Antibody recognition of a nuclear transport factor 2 family protein

The target was a nuclear transport factor 2 family protein from Brochothrix thermosphacta, and the binder was an antibody Fv. Every structure and effect described here came from computational prediction rather than measurement.

Target: MTIQLPDSVRNYFQASNTYESDILLDCFVEDAIFDDIGTIYTGRVAIKNHLVQENNDLNTHTSILKGVKVKDDYLVTAKVSGDFAGSPINFNFLFTTKNEKISKIKISLVD

Starting antibody: VH: EVQLVESGGGLVQPGGSLRLSCAASGFTNSDYIMHWVRQAPGKGLEWVAYIFPRVSNTSYADSVKGRFTISADTSKNTAYLQMNSLRAEDTAVYYCARHKTIFSLSEYYWGQGTLVTVSS VL: DIQMTQSPSSLSASVGDRVTITCRASQSIKRLLAWYQQKPGKAPKLLIYSANNLSSGVPSRFSGSRSGTDFTLTISSLQPEDFATYYCQQGRSDPYTFGQGTKVEIK

The predicted pose of the binder on its target:
Amino acid sequence: MTIQLPDSVRNYFQASNTYESDILLDCFVEDAIFDDIGTIYTGRVAIKNHLVQENNDLNTHTSILKGVKVKDDYLVTAKVSGDFAGSPINFNFLFTTKNEKISKIKISLVD
Amino acid sequence: EVQLVESGGGLVQPGGSLRLSCAASGFTNSDYIMHWVRQAPGKGLEWVAYIFPRVSNTSYADSVKGRFTISADTSKNTAYLQMNSLRAEDTAVYYCARHKTIFSLSEYYWGQGTLVTVSS
Amino acid sequence: DIQMTQSPSSLSASVGDRVTITCRASQSIKRLLAWYQQKPGKAPKLLIYSANNLSSGVPSRFSGSRSGTDFTLTISSLQPEDFATYYCQQGRSDPYTFGQGTKVEIK
């Protein structure tokens, strides 16, 4: 069952698939934190640069499978495909929002 | 602390079989992509195979296709390389390697290697 | 299959020298190239990932660059511990091929 996701979270996935850097940048608060399976990126410019570079290098496409609210956060399960060993892979994206923008994303493997 | 320990190397005759093991420890998630890479004496590195146990996805170098099988036992946090129909050119140190992260852009933890010698 | 042509196959250098090693991919691999250092009897050690990112704990005298399908590893001031064999590896698609290696020897 997929709940209604905040605009910032939906725009994140849309911009990730279209590689639209301006839209992706606007999804985040200025001091956002992106935890990419243990690698930490701080600040929305650093996050946007990392995401755009990684998505282009790997030709990624992300398909949302489900989204649920967990306390004050949003847990999105999505399938990521691309030019990497073991593709496709399902991931959990845990989004924390602040002022209707993303303040933190934590990516982990689906158990 | 992340550790990878290979075992199962040794001397085997051409046409024989051998199974290598790569035991992993120090990971919070053992379900990462595992590679085998080999190096013949005095030669360069050659990628052999990978497995992603979560989805049972595998790939092999052409030089070993049909003869080698990579597998994993996630309950033992161990990957295996079953080597059949061994040839002299398979003589090498065999390293196992694991991605540091799922999207590892060639970032690996490496084992110390185990020697396989194929000789009469 | 993507071929990685590494050059030179060997070089001699003195401590303090600037050393460059190149790899050329037979087709686009974007930035998906790693550089490894290997000493005799040891497993390879990652130096550079994604063409120009320094791996954790690697000295800043190592750097990587890319121009199209041409990739360069640079050691700005060679140290005694840098005498080793260096390999590139493409990460774009299986088989994940390596270059032939470059042996850096003391002059």

The site combined hydrophobic residues (Ile37, Val80, Phe84, Ile89, Phe91, Leu109), an Ala85–Gly86 loop and a largely polar helix bearing Gln53, Asp57 and Leu58. Target residues appear without a prefix, while H: and L: mark the antibody's heavy and light chains, each numbered sequentially. Each mutant was compared with the template, the best design up to that point.

With H:tyrosine 32 to asparagine and L:arginine 92 to asparagine, the predicted hold on the target was far weaker, and no reliable pose emerged. H:Tyr32 had made no steady contact, but L:Arg92 had formed a salt bridge with Asp83, which neutral asparagine could not replace.

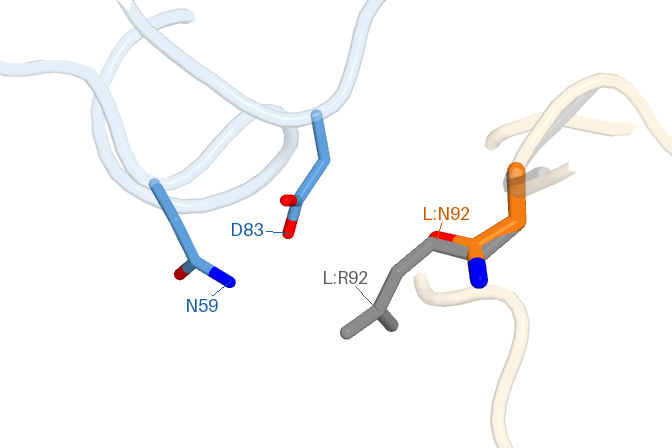
L:Arg92 to asparagine near Asn59 and Asp83, overlaid on the template's pose, with the old side chain gray, the new orange and target residues blue. Only one of the repeated predictions is pictured each time, with dashes for its possible hydrogen bonds; a bond that most other predictions lack is treated as absent in the text.

Predicted affinity decreased following H:isoleucine 33 to valine, H:arginine 54 to histidine, H:leucine 105 to isoleucine and L:arginine 92 to asparagine. The pose was uncertain. Besides the Asp83 salt bridge, this mutant put at risk H:Ile33's packing on Ala85 and H:Arg54's contacts with Leu109 and the Val110 backbone.

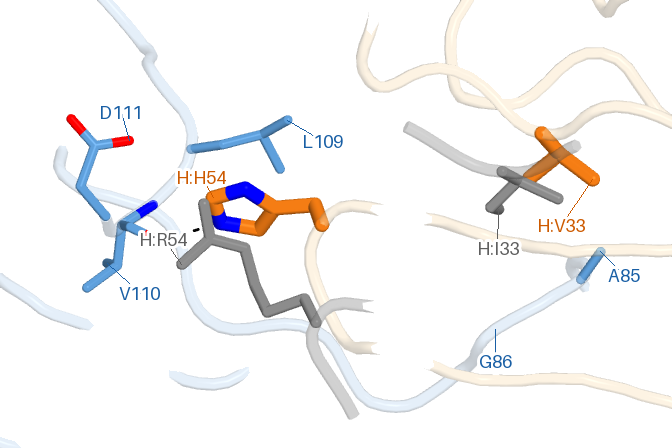
H:Arg54 to histidine and H:Ile33 to valine, with Ala85, Leu109 and Val110.

For H:arginine 54 to glycine, H:asparagine 57 to tyrosine, H:threonine 101 to isoleucine and L:arginine 31 to leucine, modelled affinity was diminished, again without a dependable pose. Glycine removed the side chain that reached Val110, and leucine offered no polar partner for Asp57, formerly paired with L:Arg31. Either might have contributed.

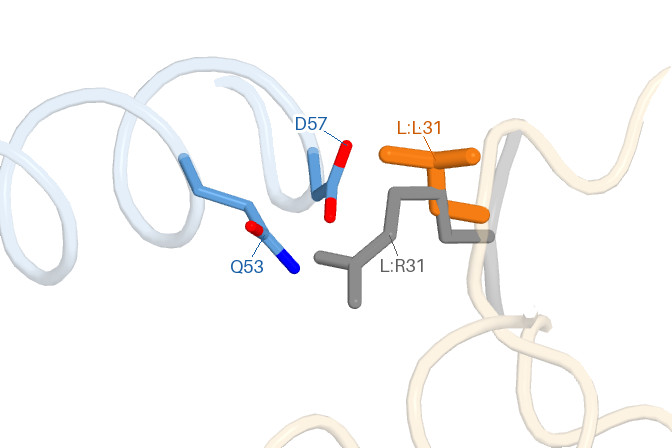
L:Arg31 to leucine beside Gln53 and Asp57.

The mutant combining H:proline in place of isoleucine 102 with L:arginine 31 to serine was predicted to bind more strongly and became the template. Proline kept the packing on Ile37 and Leu109 and may have stiffened the loop. Serine exchanged the Asp57 salt bridge for hydrogen bonds to Gln53 and Asp57. H:Asp31 gained contact with Leu109, while H:Tyr50 lost its bond to Gly86 and L:Tyr96 left Ala85. Neither substitution could be credited alone.

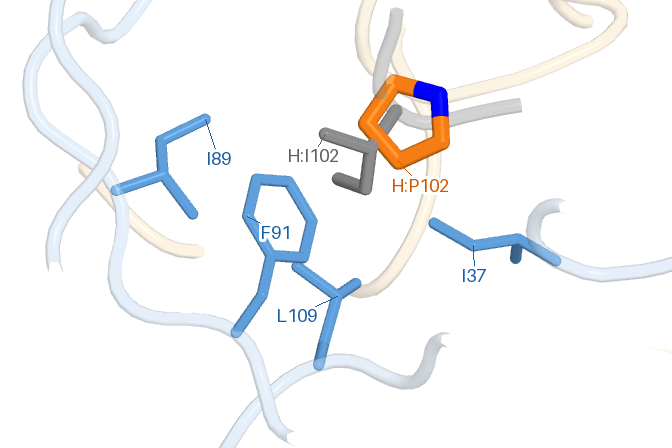
H:Ile102 to proline among Ile37, Ile89, Phe91 and Leu109.

L:leucine 32 to tryptophan greatly weakened predicted binding and left the pose unresolved. Leucine had rested against Asp57 and Leu58, where the much larger indole probably did not fit.

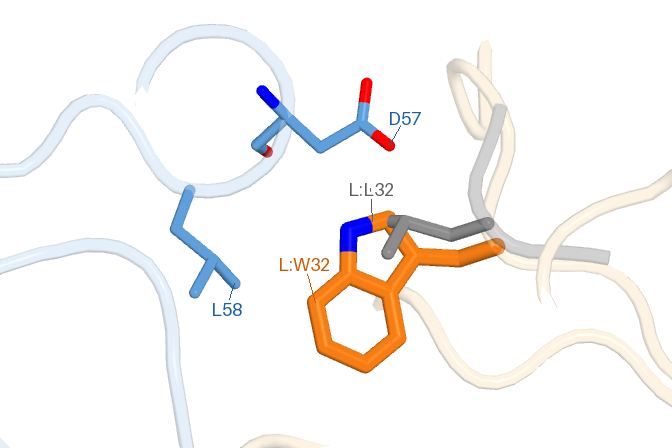
L:Leu32 to tryptophan beside Asp57 and Leu58.

Predicted affinity for L:leucine 32 to serine with L:tyrosine 49 to threonine went down sharply, with no trustworthy pose. Serine gave up leucine's nonpolar surface, and threonine was probably too short to keep the framework tyrosine's hydrogen bond to Tyr41.

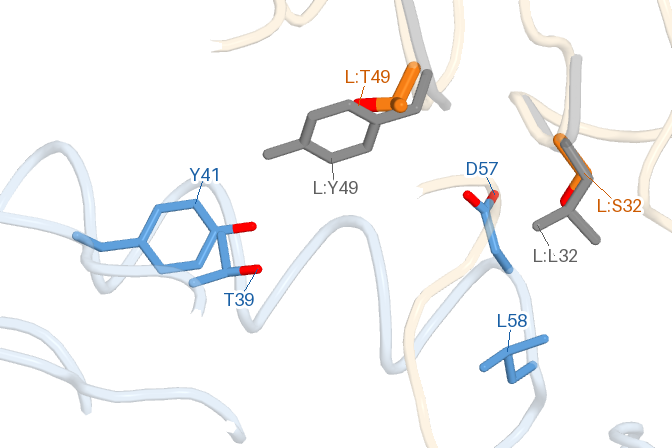
L:Leu32 to serine and L:Tyr49 to threonine, overlaid on the template's pose near Tyr41, Asp57 and Leu58.

With H:valine 55 to serine, the computed hold was about the same, and the template stood. Packing on Gly86 disappeared, as did a hydrogen bond from L:Ser31 to Asp57, suggesting that neither was essential.

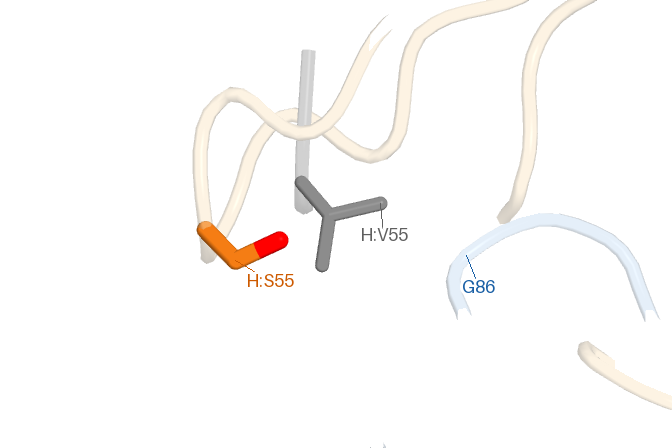
H:Val55 to serine near Gly86.

Modelled affinity decreased following H:threonine 101 to aspartate. Threonine had only grazed Asp36 and Thr39, whereas aspartate placed a negative charge near Asp36, probably causing repulsion. H:Asp31 also lost contact with Leu109.

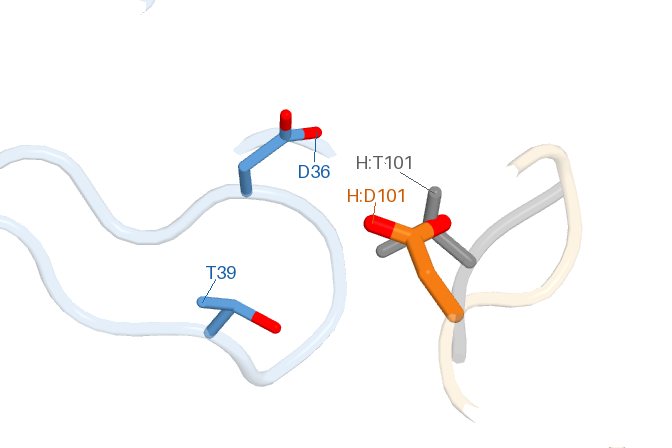
H:Thr101 to aspartate near Asp36 and Thr39.

For H:tyrosine 50 to proline, H:arginine 54 to tyrosine, H:lysine 100 to histidine and H:proline 102 to leucine, predicted affinity was greatly diminished, and the pose was unreliable. The original residues had touched Ala85, the Leu109–Asp111 stretch, Thr39 and the Ile37–Leu109 pair, respectively. Tyrosine could not keep H:Arg54's salt bridge to Asp111, and proline may have distorted a strand, but the causes were inseparable.

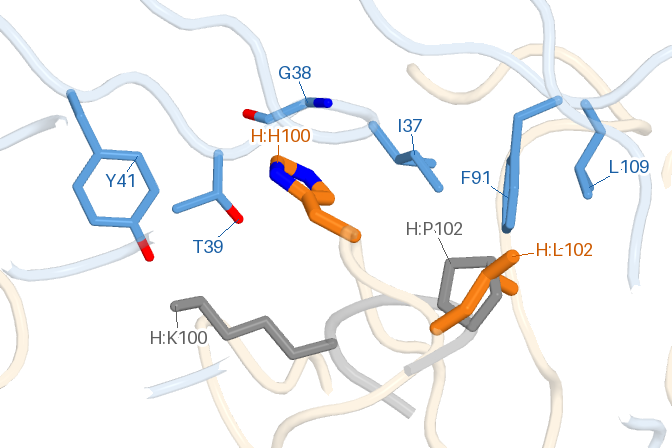
H:Pro102 to leucine and H:Lys100 to histidine, with Ile37, Thr39 and Leu109.

The H:phenylalanine 103 to methionine mutant was predicted to bind more strongly and was carried forward. Methionine kept the contacts with Glu54, Leu58, Phe84 and Phe91 and added Val80, so a flexible chain apparently fitted this mostly hydrophobic pocket better than a rigid ring. H:Pro102 shifted from Ile37 to Ile89, while H:Phe52 left Ile89 and H:Asp31 left Leu109.

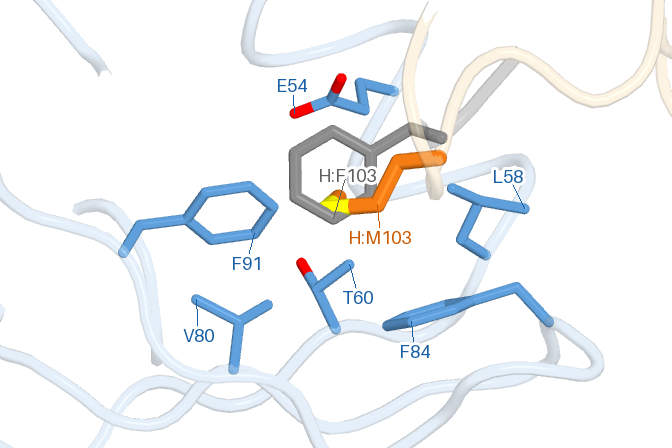
H:Phe103 to methionine among Glu54, Leu58, Val80, Phe84 and Phe91.

H:isoleucine 33 to phenylalanine weakened modelled binding. Both residues packed on Ala85, but the neighbors rearranged. H:Phe52 moved from Gly86 to Ile89, H:Pro102 moved from Leu109 to Phe84, and H:Asp31 regained Leu109. These exchanges did not clearly explain the loss.

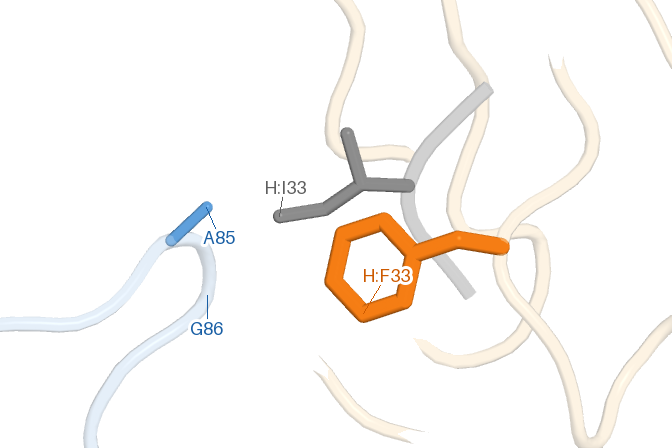
H:Ile33 to phenylalanine beside Ala85 and Gly86.

Predicted affinity for H:glutamate 107 to leucine went up, and this mutant became the template. Neither residue steadily touched the target, so contacts offered no explanation. Removing a negative charge may have helped against this acidic site.

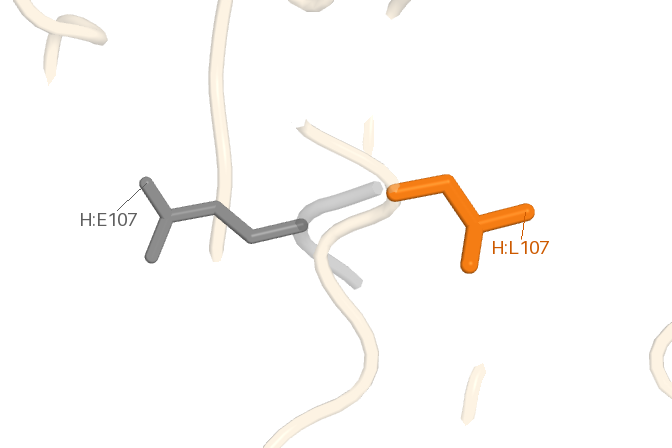
H:Glu107 to leucine, with no target residue close enough to draw.

With H:isoleucine 33 to phenylalanine and L:asparagine 53 to tyrosine, the predicted hold was stronger, and both were kept. H:Phe33 again lay on Ala85. L:Asn53 had hydrogen-bonded to Gln53, whereas tyrosine packed on Tyr41 and His50 and bonded to the His50 backbone. L:Lys30 lost its bond to Asn59, as did L:Ser31 to Gln53. Since phenylalanine alone had been unfavorable in the preceding template, tyrosine probably supplied the gain.

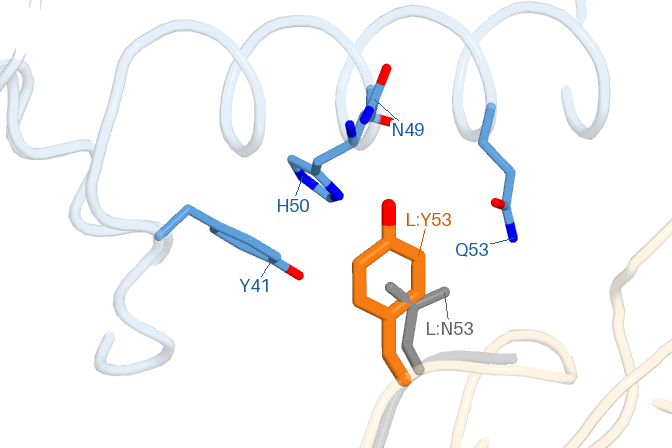
L:Asn53 to tyrosine with Tyr41, His50 and Gln53.

Computed affinity decreased following H:asparagine 29 to phenylalanine. Asparagine had packed on Leu109 and hydrogen-bonded to Asp111, but the ring found no lasting contact. Although H:Asp31 picked up Leu109, H:Phe52 lost Gly86 and Ile89, and H:Arg54 lost Val110, suggesting that this edge of the interface had loosened.

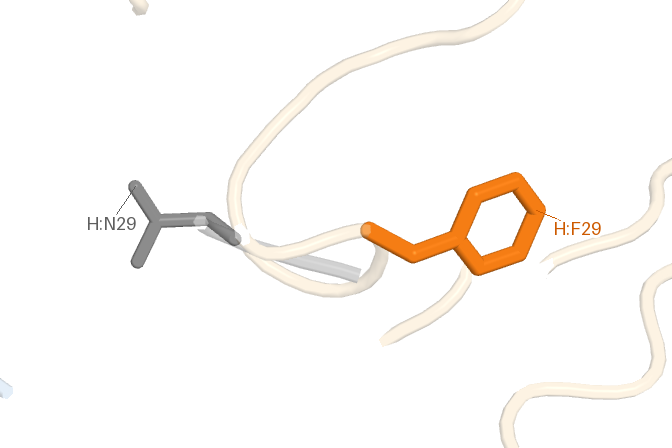
H:Asn29 to phenylalanine, with the template overlaid on the mutant's pose and no target residue close enough to draw.

For L:serine 55 to glutamine, predicted affinity was essentially retained, and the template was unchanged. Neither side chain engaged the target consistently.

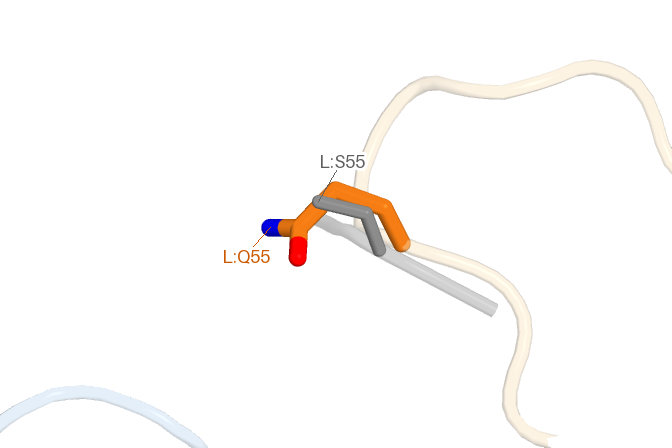
L:Ser55 to glutamine, with no target residue close enough to draw.

The mutant with H:serine 30 to isoleucine, H:tyrosine 32 to phenylalanine, H:valine 55 to isoleucine and H:asparagine 57 to leucine was expected to bind more strongly and became the template. H:Phe32 added Ile89 to the tyrosine's contact with Leu109. H:Ile55 packed on Gly86, which valine no longer reached, H:Leu57 brushed the same residue, and H:Ile30 made no steady contact. Broader nonpolar coverage plausibly helped, although no substitution was isolated.

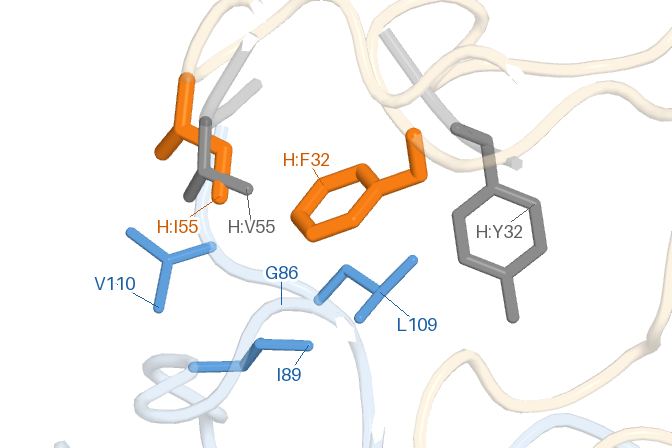
H:Tyr32 to phenylalanine and H:Val55 to isoleucine, with Gly86, Ile89 and Leu109.

L:asparagine 52 to serine had little effect on predicted binding and was not adopted. A hydrogen bond to Gln53 dwindled to a glancing contact, and bonds from L:Ser31 to Asp57 and L:Tyr53 to His50 lapsed. Individual bonds along this helix thus seemed dispensable.

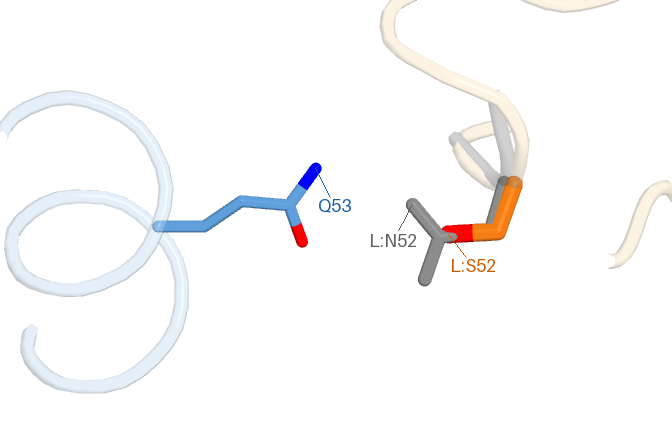
L:Asn52 to serine beside Gln53.

The best design overall carried H:Ile30, H:Phe32, H:Phe33, H:Ile55, H:Leu57, H:Pro102, H:Met103, H:Leu107, L:Ser31 and L:Tyr53. It was predicted to bind far more strongly than the starting antibody, with a confidently modelled interface.

Final antibody: VH: EVQLVESGGGLVQPGGSLRLSCAASGFTNIDFFMHWVRQAPGKGLEWVAYIFPRISLTSYADSVKGRFTISADTSKNTAYLQMNSLRAEDTAVYYCARHKTPMSLSLYYWGQGTLVTVSS VL: DIQMTQSPSSLSASVGDRVTITCRASQSIKSLLAWYQQKPGKAPKLLIYSANYLSSGVPSRFSGSRSGTDFTLTISSLQPEDFATYYCQQGRSDPYTFGQGTKVEIK

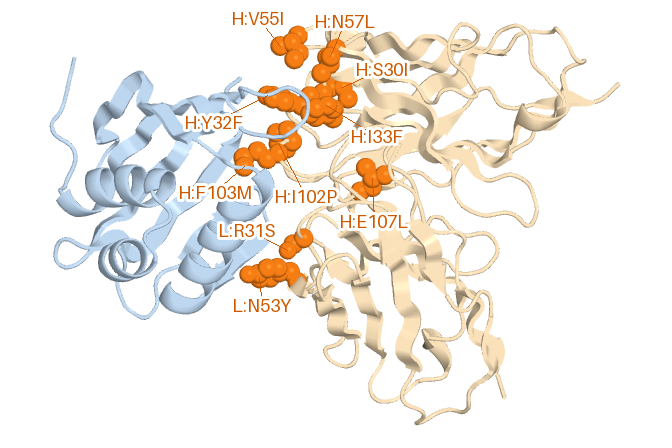
The final complex, with the target pale blue, the binder pale orange and side chains differing from the start as orange spheres.

For this target, the predictions favored a close-fitting nonpolar center. Flexible H:Met103 filled the pocket lined by Leu58, Val80, Phe84 and Phe91, while H:Pro102 and H:Phe32 covered Ile89 and Leu109, and H:Tyr50, H:Phe52 and H:Ile55 lay along the Ala85–Gly86 loop. The light chain was best served by medium-sized leucine at L:32 against Leu58, tyrosines at L:49 and L:53 against Tyr41, and a small polar residue at L:31 facing Asp57. At the rim, the predictions favored asparagine at H:29 and, on evidence from combined substitutions only, arginines at H:54 near Val110 and L:92 opposite Asp83. They disfavored acidic residues at H:101 and H:107, bulky rings at L:32 and H:29, and phenylalanine at H:33 when introduced alone.